Tuning a nanobody against a Eubacteriales kinase

A tryptophan sits on a strand of this Eubacteriales kinase, just ahead of a loop carrying phenylalanine, proline and glutamate. Here, a nanobody was mutated against that target, each mutant being built on the best design so far, the current lead. All structures and outcomes below are a model's predictions, plausible but untested by experiment.

Target sequence, possibly a single domain: MRLAGIQQFLKEHRLPFQYWEENDCGSIEFDHRGLHYHIWEFPEPERGAQSNVRSAGRSEEFGHNYEEAILEILKTWEEF

Starting nanobody: EVQLVESGGGLVQPGGSLRLSCAASGVTLDDYYMGWFRQAPGKGREFVATHKRFDSRERTNYADSVKGRFTISRDNAGNSVYLQMNSLRAEDTAVYYCLFMPLDVRVPPPGGMYWGQGTQVTVSS

Computed backbone of the complex, before any changes:
């Protein structure tokens, strides 16, 4: 199971999400406040992810430590 | 439907060269992660080289074991990515796979990965 910290966070805040794994890379998609969000892991060499959690209208690359960086952004959200 | 076709593998002597091609169809290569991976007998699939394009910016990355010997490149007009392999060694023997991961948030389902069927590279005297 990939992105376990992020999955736990979404479950604890009762945000429904889709999760799937393909080739040792996890993907999460979910809706929040009418906006659609994604977290897509890249394969090697540096584990990274593509995500729009910082701004729903802009997808960007997160480098190595991406899960922690994404979690810190999610923790800044005011309502769930 | 997205399809990837690898070609260019074969048998070559140590020190030789091969050029692998990966042609994508069923998709427009605008924003993407594309790369080459390989699998030797009895081992897991290992990273070789990547080419990522996002927001008109491009980046490449290489495994340490191939830096200076392998070069990834892209066809400017087409939907193909290449891997030029020089100074080949026996340890480069593997099935080489190309991977394509679209990064276009407007095309569902995003985040899928597409693999080719593989092309065999054998380095032996």
């Amino acid at each position: 199971m990939r992105l376990a910290g992020i999955q736990q966070f979404l479950k604890e805040h009762r945000l429904p999400f889709q999760y799937w794994e393909e080739n040792d890379c996890g993907s999460i998609e979910f809706d929040h406040r009418g906006l659609h969000y994604h977290i897509w892991e890249f394969p090697e060499p540096e584990r990274g992810a593509q995500s729009n959690v910082r701004s729903a209208g802009r997808s960007e690359e997160f480098g190595h430590n991406y899960e922690e960086a994404i979690l810190e952004i999610l923790k800044t959200w005011e309502e769930f | 439907e997205v399809q990837l076709v690898e070609s260019g593998g074969g048998l070559v002597q140590p020190g030789g060269s091969l050029r692998l091609s990966c042609a994508a169809s069923g998709v427009t290569l605008d924003d993407y992660y594309m790369g080459w991976f390989r699998q030797a007998p009895g081992k897991g699939r290992e990273f070789v080289a990547t080419h990522k394009r996002f927001d008109s910016r491009e980046r490449t990355n290489y495994a340490d074991s191939v830096k200076g010997r392998f070069t990834i490149s892209r066809d400017n007009a087409g939907n193909s990515v290449y891997l030029q392999m020089n100074s080949l060694r026996a340890e480069d023997t593997a099935v080489y796979y190309c991977l394509f991961m679209p990064l276009d948030v407007r095309v569902p389902p995003p985040g899928g990965m597409y693999w080719g069927q593989g092309t065999q590279v054998t380095v032996s005297s």

Numbering runs sequentially along each chain rather than by an antibody scheme. Mutations are always in the nanobody, which at first could not be placed reliably on the target.

1. K52I in CDR2 and M101F in CDR3 changed residues that had no dependable contacts yet. Next to the starting design, this mutant was predicted to bind about equally well. It also lacked a convincing pose despite the added hydrophobicity, and neither mutation was kept.

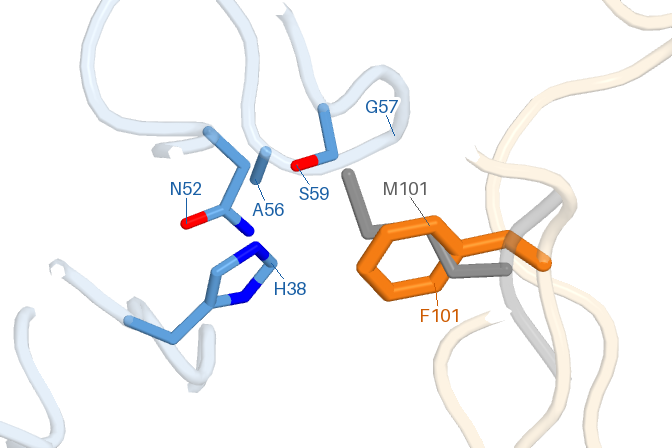
M101F near target H38, A56 and S59, with the old side chain gray, the new one orange and target residues blue. In every panel, a dashed line is a polar contact in that particular model; the text counts only contacts that most of the models share.

2. V105I lengthened a CDR3 residue with no established partner. Put simply, it made the nanobody stick more tightly in the model. A pose emerged with I105 against target H38 and W40, perhaps because the extra carbon helped it reach those rings. This became the current lead.

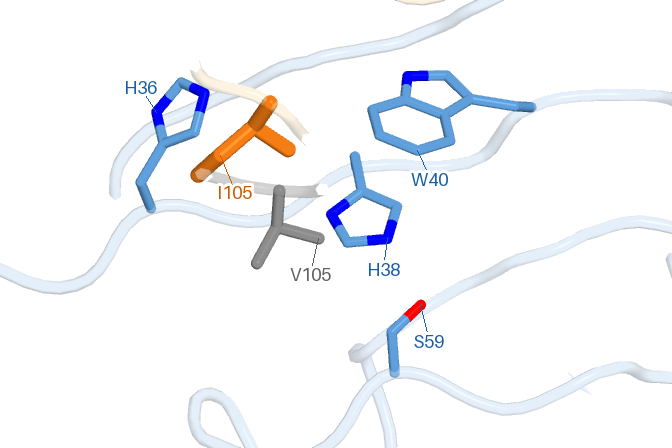
V105I with target H36, H38, W40 and S59.

3. T50K replaced a CDR2 threonine that rested against target E44. Owing to this mutation, the modelled complex weakened sharply. No reliable pose remained, and the lead stood. Lysine looks a natural partner for glutamate, but it may have been too long for a spot that threonine already filled.

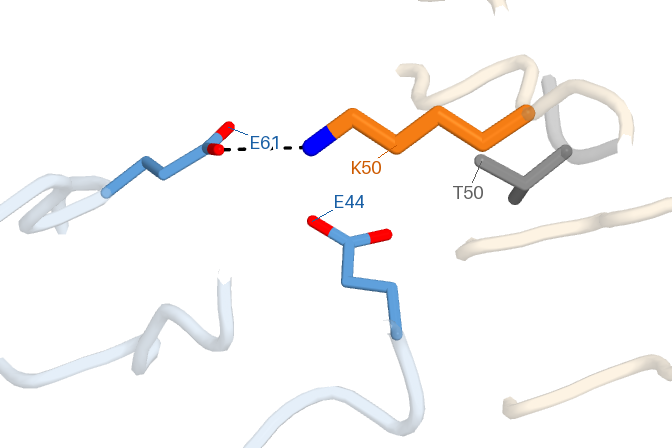
T50K with target E44 and E61.

4. R59A removed a CDR2 arginine salt-bridged to target E44 and E61, while G111S changed a CDR3 glycine that grazed target W20, S27 and W40. Compared with the current lead, predicted binding was far worse. The pose dissolved and the pair was dropped. Leaving the glutamates without their arginine is a plausible cause, though the serine may share the blame.

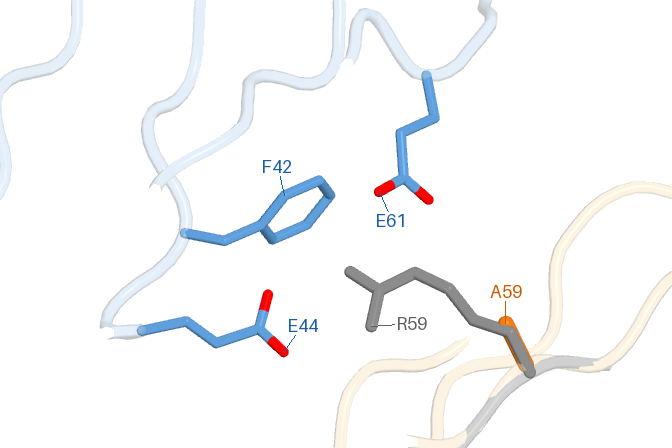
R59A with target F42, E44 and E61.

5. K52R altered a lysine that lay against target F42, hydrogen-bonded to Q50, and both packed and formed a salt bridge with E61. The mutant was expected to stick less tightly. It had no dependable pose and was set aside. Since the charge was preserved, arginine's broader tip probably fitted this niche poorly.

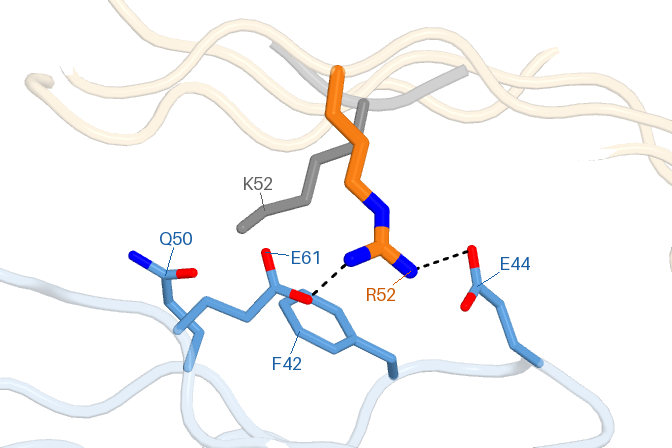
K52R with target F42, E44, Q50 and E61.

6. M101F returned alone, now replacing a methionine that packed against target F42. With this mutation, the computed complex became much weaker. It could no longer be placed reliably, so methionine stayed. A flexible chain can mould itself around an aromatic neighbor in ways a rigid ring may not.

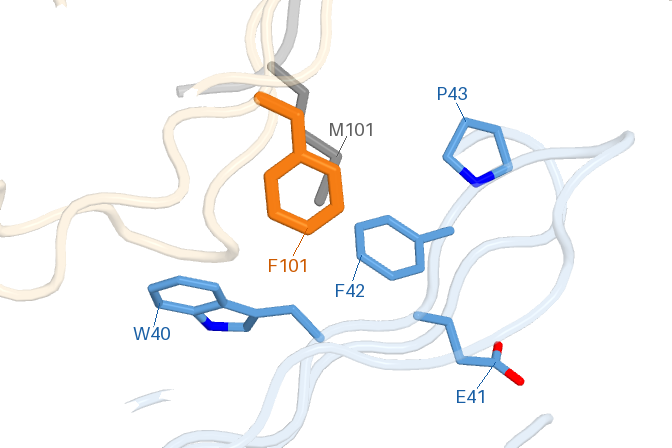
M101F with target W40, F42 and P43.

7. D55Y replaced a CDR2 aspartate salt-bridged to target R58, and G111D put an acid where glycine skimmed target W20, S27 and W40. Next to the current lead, this mutant bound worse in the model. Y55 only brushed target R58 and S59, D111 found no steady partner, and the nanobody's bonds around target E44 rearranged. Losing a charge pair while adding acid near an acidic surface may explain it. Neither mutation was kept.

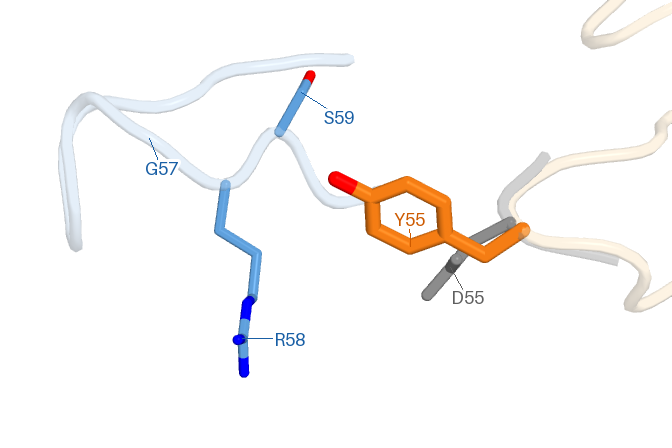
D55Y with target G57, R58 and S59.

8. R57W changed a CDR2 residue with no steady contact, and P109N a CDR3 proline that lightly touched target W20. Together they were predicted to make the nanobody stick far more tightly. Neither new residue held a steady contact. Elsewhere, nanobody Y33 gained a hydrogen bond to the backbone of target P43, and I105 eased off target W40. These contacts do not explain so large a gain, but the pair became the current lead.

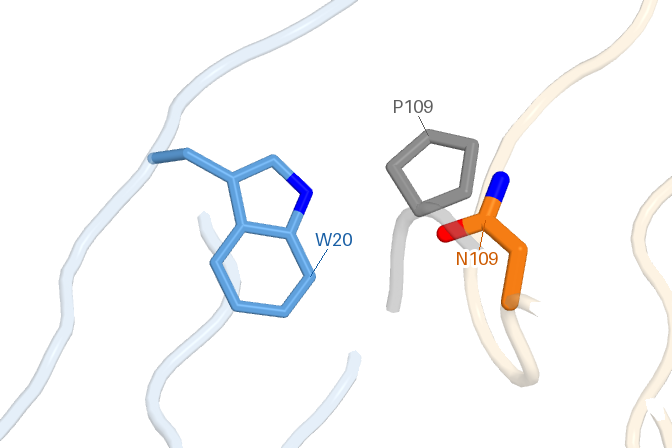
P109N with target W20.

9. I105Y and G111Y put tyrosines into CDR3, where isoleucine now just brushed target H38 and W40, and glycine grazed W20, S27 and W40. Owing to the pair, the predicted complex weakened greatly. With no credible pose, the mutant was discarded. One or both rings may have crowded the target's strands.

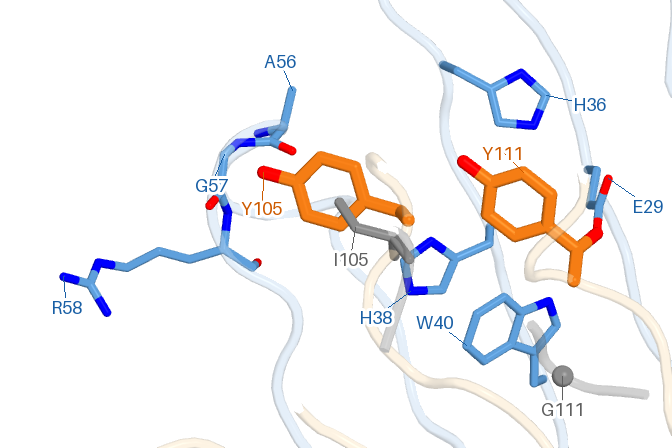
I105Y and G111Y with target E29, H38, W40 and R58.

10. K52I removed the lysine engaging target F42, Q50 and E61, while I105P replaced the isoleucine skimming target H38 and W40. Against the current lead, computed binding was far worse. The pose was lost and the lead stood. Isoleucine cannot supply lysine's polar bonds, and proline may have bent CDR3 unfavorably.

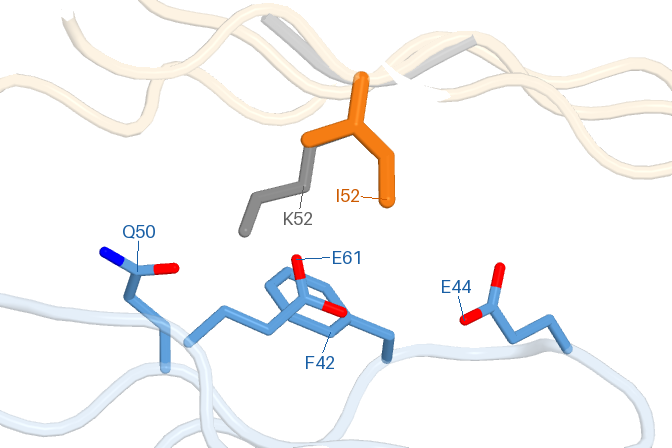
K52I with target F42, E44, Q50 and E61.

11. K52F and I105G revisited those residues, the first beside target F42, Q50 and E61, the second near H38 and W40. Put simply, the modelled nanobody stuck much less tightly. This mutant had no trustworthy pose either and was dropped. A ring might pack against target F42 but offers E61 no charge, while glycine may have loosened the loop.

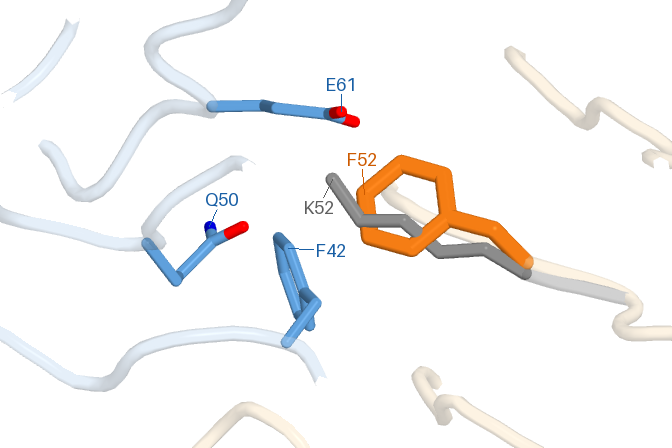
K52F with target F42, Q50 and E61.

12. Y33F changed a CDR1 tyrosine that lay on target F42, P43 and E44, hydrogen-bonding to E44 and the P43 backbone. G111D again replaced the glycine near target W20, S27 and W40. With both, the predicted complex weakened severely. No reliable pose survived, and the lead was unchanged. The missing hydroxyl could matter, but G111D had already appeared in another weakened mutant.

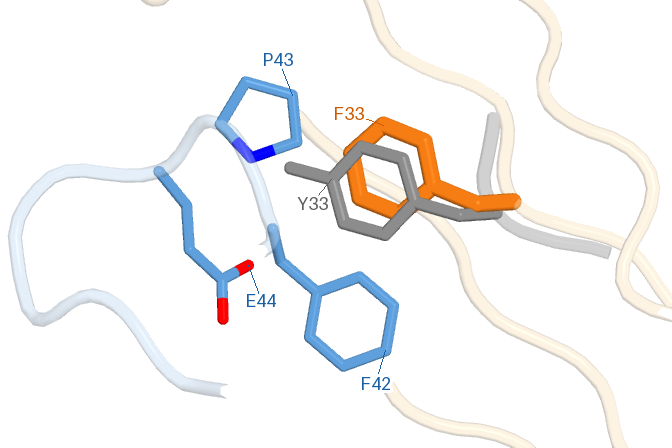
Y33F with target F42, P43 and E44.

13. Y33R replaced that tyrosine on target F42, P43 and E44, while R59I removed the arginine paired with target E44 and E61. Next to the current lead, the mutant was expected to bind about equally well. I59 made no steady contact, but R33 packed on target F42 and took over the salt bridges. Nanobody K52 lost some contacts as CDR3 gained backbone hydrogen bonds. The positive charge could apparently come from either loop, though the swap was not kept.

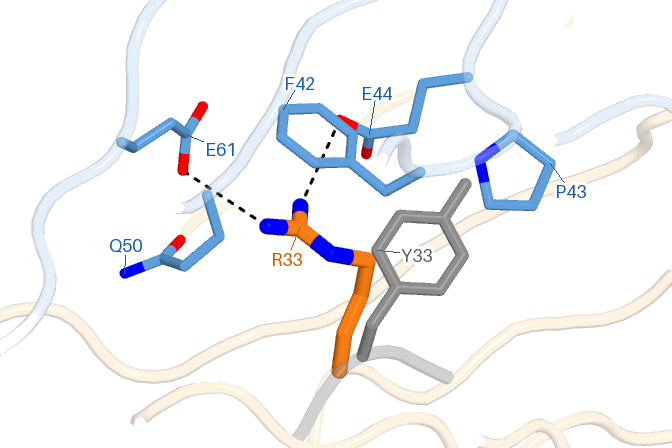
Y33R with target F42, P43, E44 and E61.

14. L103V shortened a CDR3 leucine packed against target W40, F42 and Q50, and G111R replaced the glycine grazing W20, S27 and W40. The pair made the nanobody stick more tightly in the model. The pose shifted, with V103 still on target W40 and Q50. R111 lay against target W20, formed a salt bridge with E22 and made a backbone hydrogen bond to S27. Nanobody R45 reached target N23 and T50 reached E46, while Y33 lost its hydrogen bonds. Arginine plausibly suited an aromatic ring beside an acid, although neither mutation was tried alone. This became the current lead.

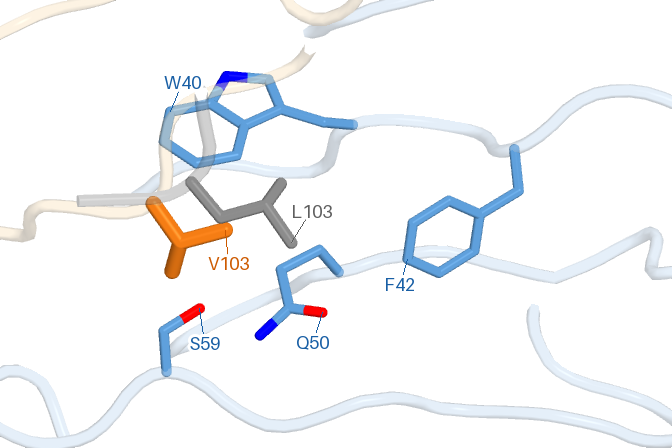
L103V with target W40, F42, Q50 and S59.

15. R111P replaced the arginine now engaging target W20, E22 and S27. Owing to this mutation, the computed complex weakened drastically. The pose vanished, so arginine stayed. Proline lacks the reach and charge, and it constrains the backbone, any of which could have undone this anchor.

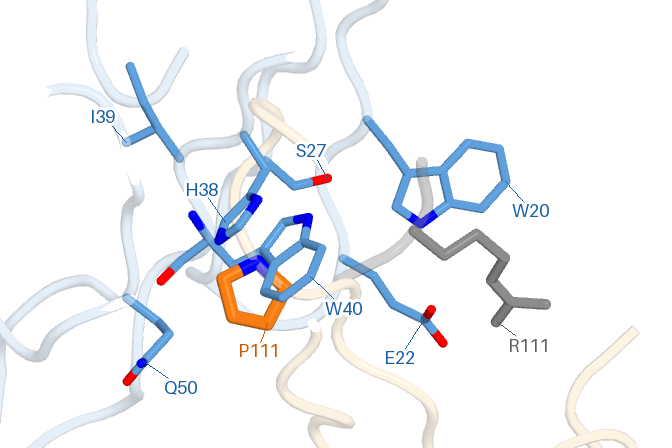
R111P with target W20, E22, S27 and W40.

16. P102K changed a CDR3 proline in slight contact with target W40. N109F replaced an asparagine that now packed on W40 and made backbone hydrogen bonds to target E29 and W40. Relative to the current lead, predicted binding was far worse. The pose moved, leaving K102 without a steady partner and F109 on target W20, while nanobody R45 and T50 let go of target N23 and E46. Either mutation may have reshaped CDR3, and both were dropped.

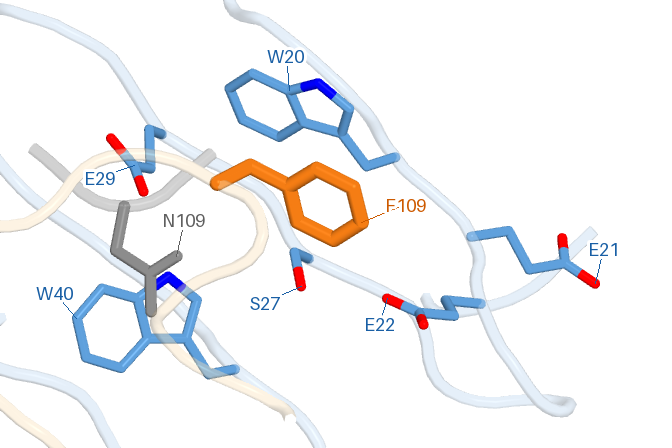
N109F with target W20, S27, E29 and W40.

17. V103Y enlarged the valine on target W40 and Q50, while R111P again removed the arginine at W20, E22 and S27. This mutant was expected to stick far less tightly. It lacked a reliable pose and was discarded. R111P had done as much alone, so little can be said about the tyrosine.

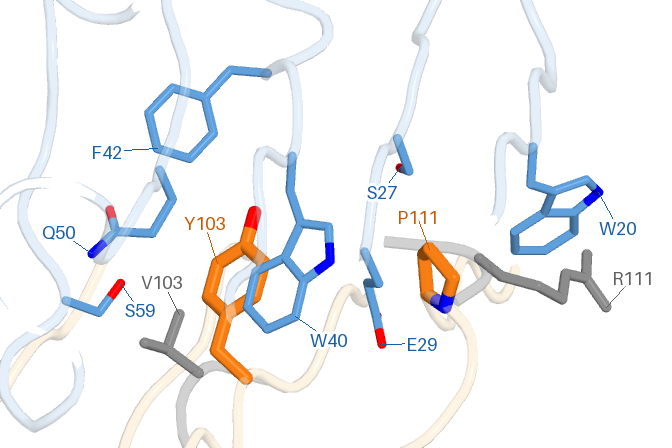
R111P and V103Y with target W20, S27, W40 and Q50.

18. M101E replaced the methionine nestled against target W40 and F42. With this mutation, the modelled complex weakened sharply. No dependable pose remained, and the lead stood. Burying a charge against aromatic rings was probably costly, and together with M101F this suggests a need for a flexible, nonpolar chain.

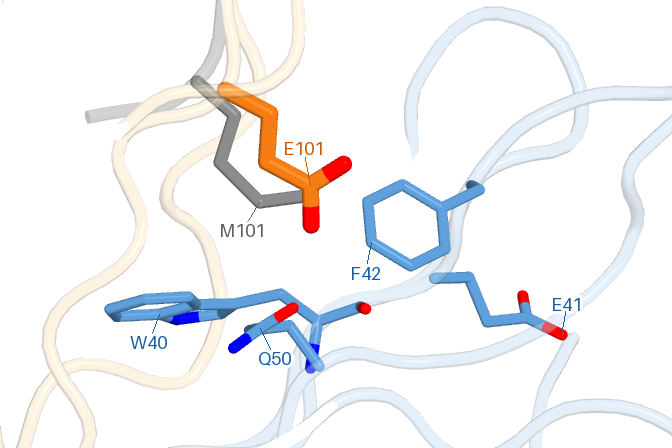
M101E with target W40, E41, F42 and Q50.

The best design was mutant 14, carrying R57W, L103V, V105I, P109N and G111R. It was predicted to bind far better than the starting nanobody, with moderate confidence in its interface.

Final nanobody: EVQLVESGGGLVQPGGSLRLSCAASGVTLDDYYMGWFRQAPGKGREFVATHKRFDSWERTNYADSVKGRFTISRDNAGNSVYLQMNSLRAEDTAVYYCLFMPVDIRVPNPRGMYWGQGTQVTVSS

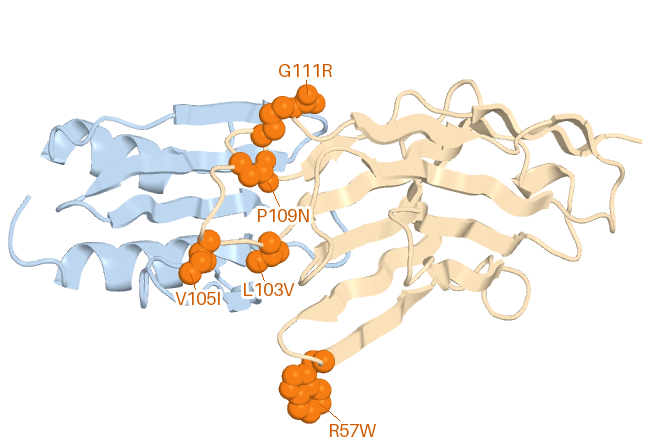
The final complex, with the target pale blue, the nanobody pale orange and side chains that differ from the start as orange spheres.

For this target, the predictions favor covering W40 and F42 with modest hydrophobic side chains, here the nanobody's M101, V103 and M113, with Y33 on target F42 and P43. Isoleucine suited nanobody position 105, which ended up against target G57 and S59. The backbone of nanobody residues 109 to 111 bonded to target S27, E29 and W40, while framework residues F37, R45, F47 and W115 extended the interface around target N23, P43 and P45.

The predictions also favor precisely placed positive charge: arginine at nanobody position 111 for target W20 and E22, and lysine at 52 for target E46 and E61, with T50 and N61 hydrogen-bonding to that same E46. They argue against lysine at nanobody position 50, arginine at 52, phenylalanine or glutamate at 101, and proline at 111. Aspartate at 111 and hydrophobic residues at 52 also look unpromising, though these were only tried alongside other mutations.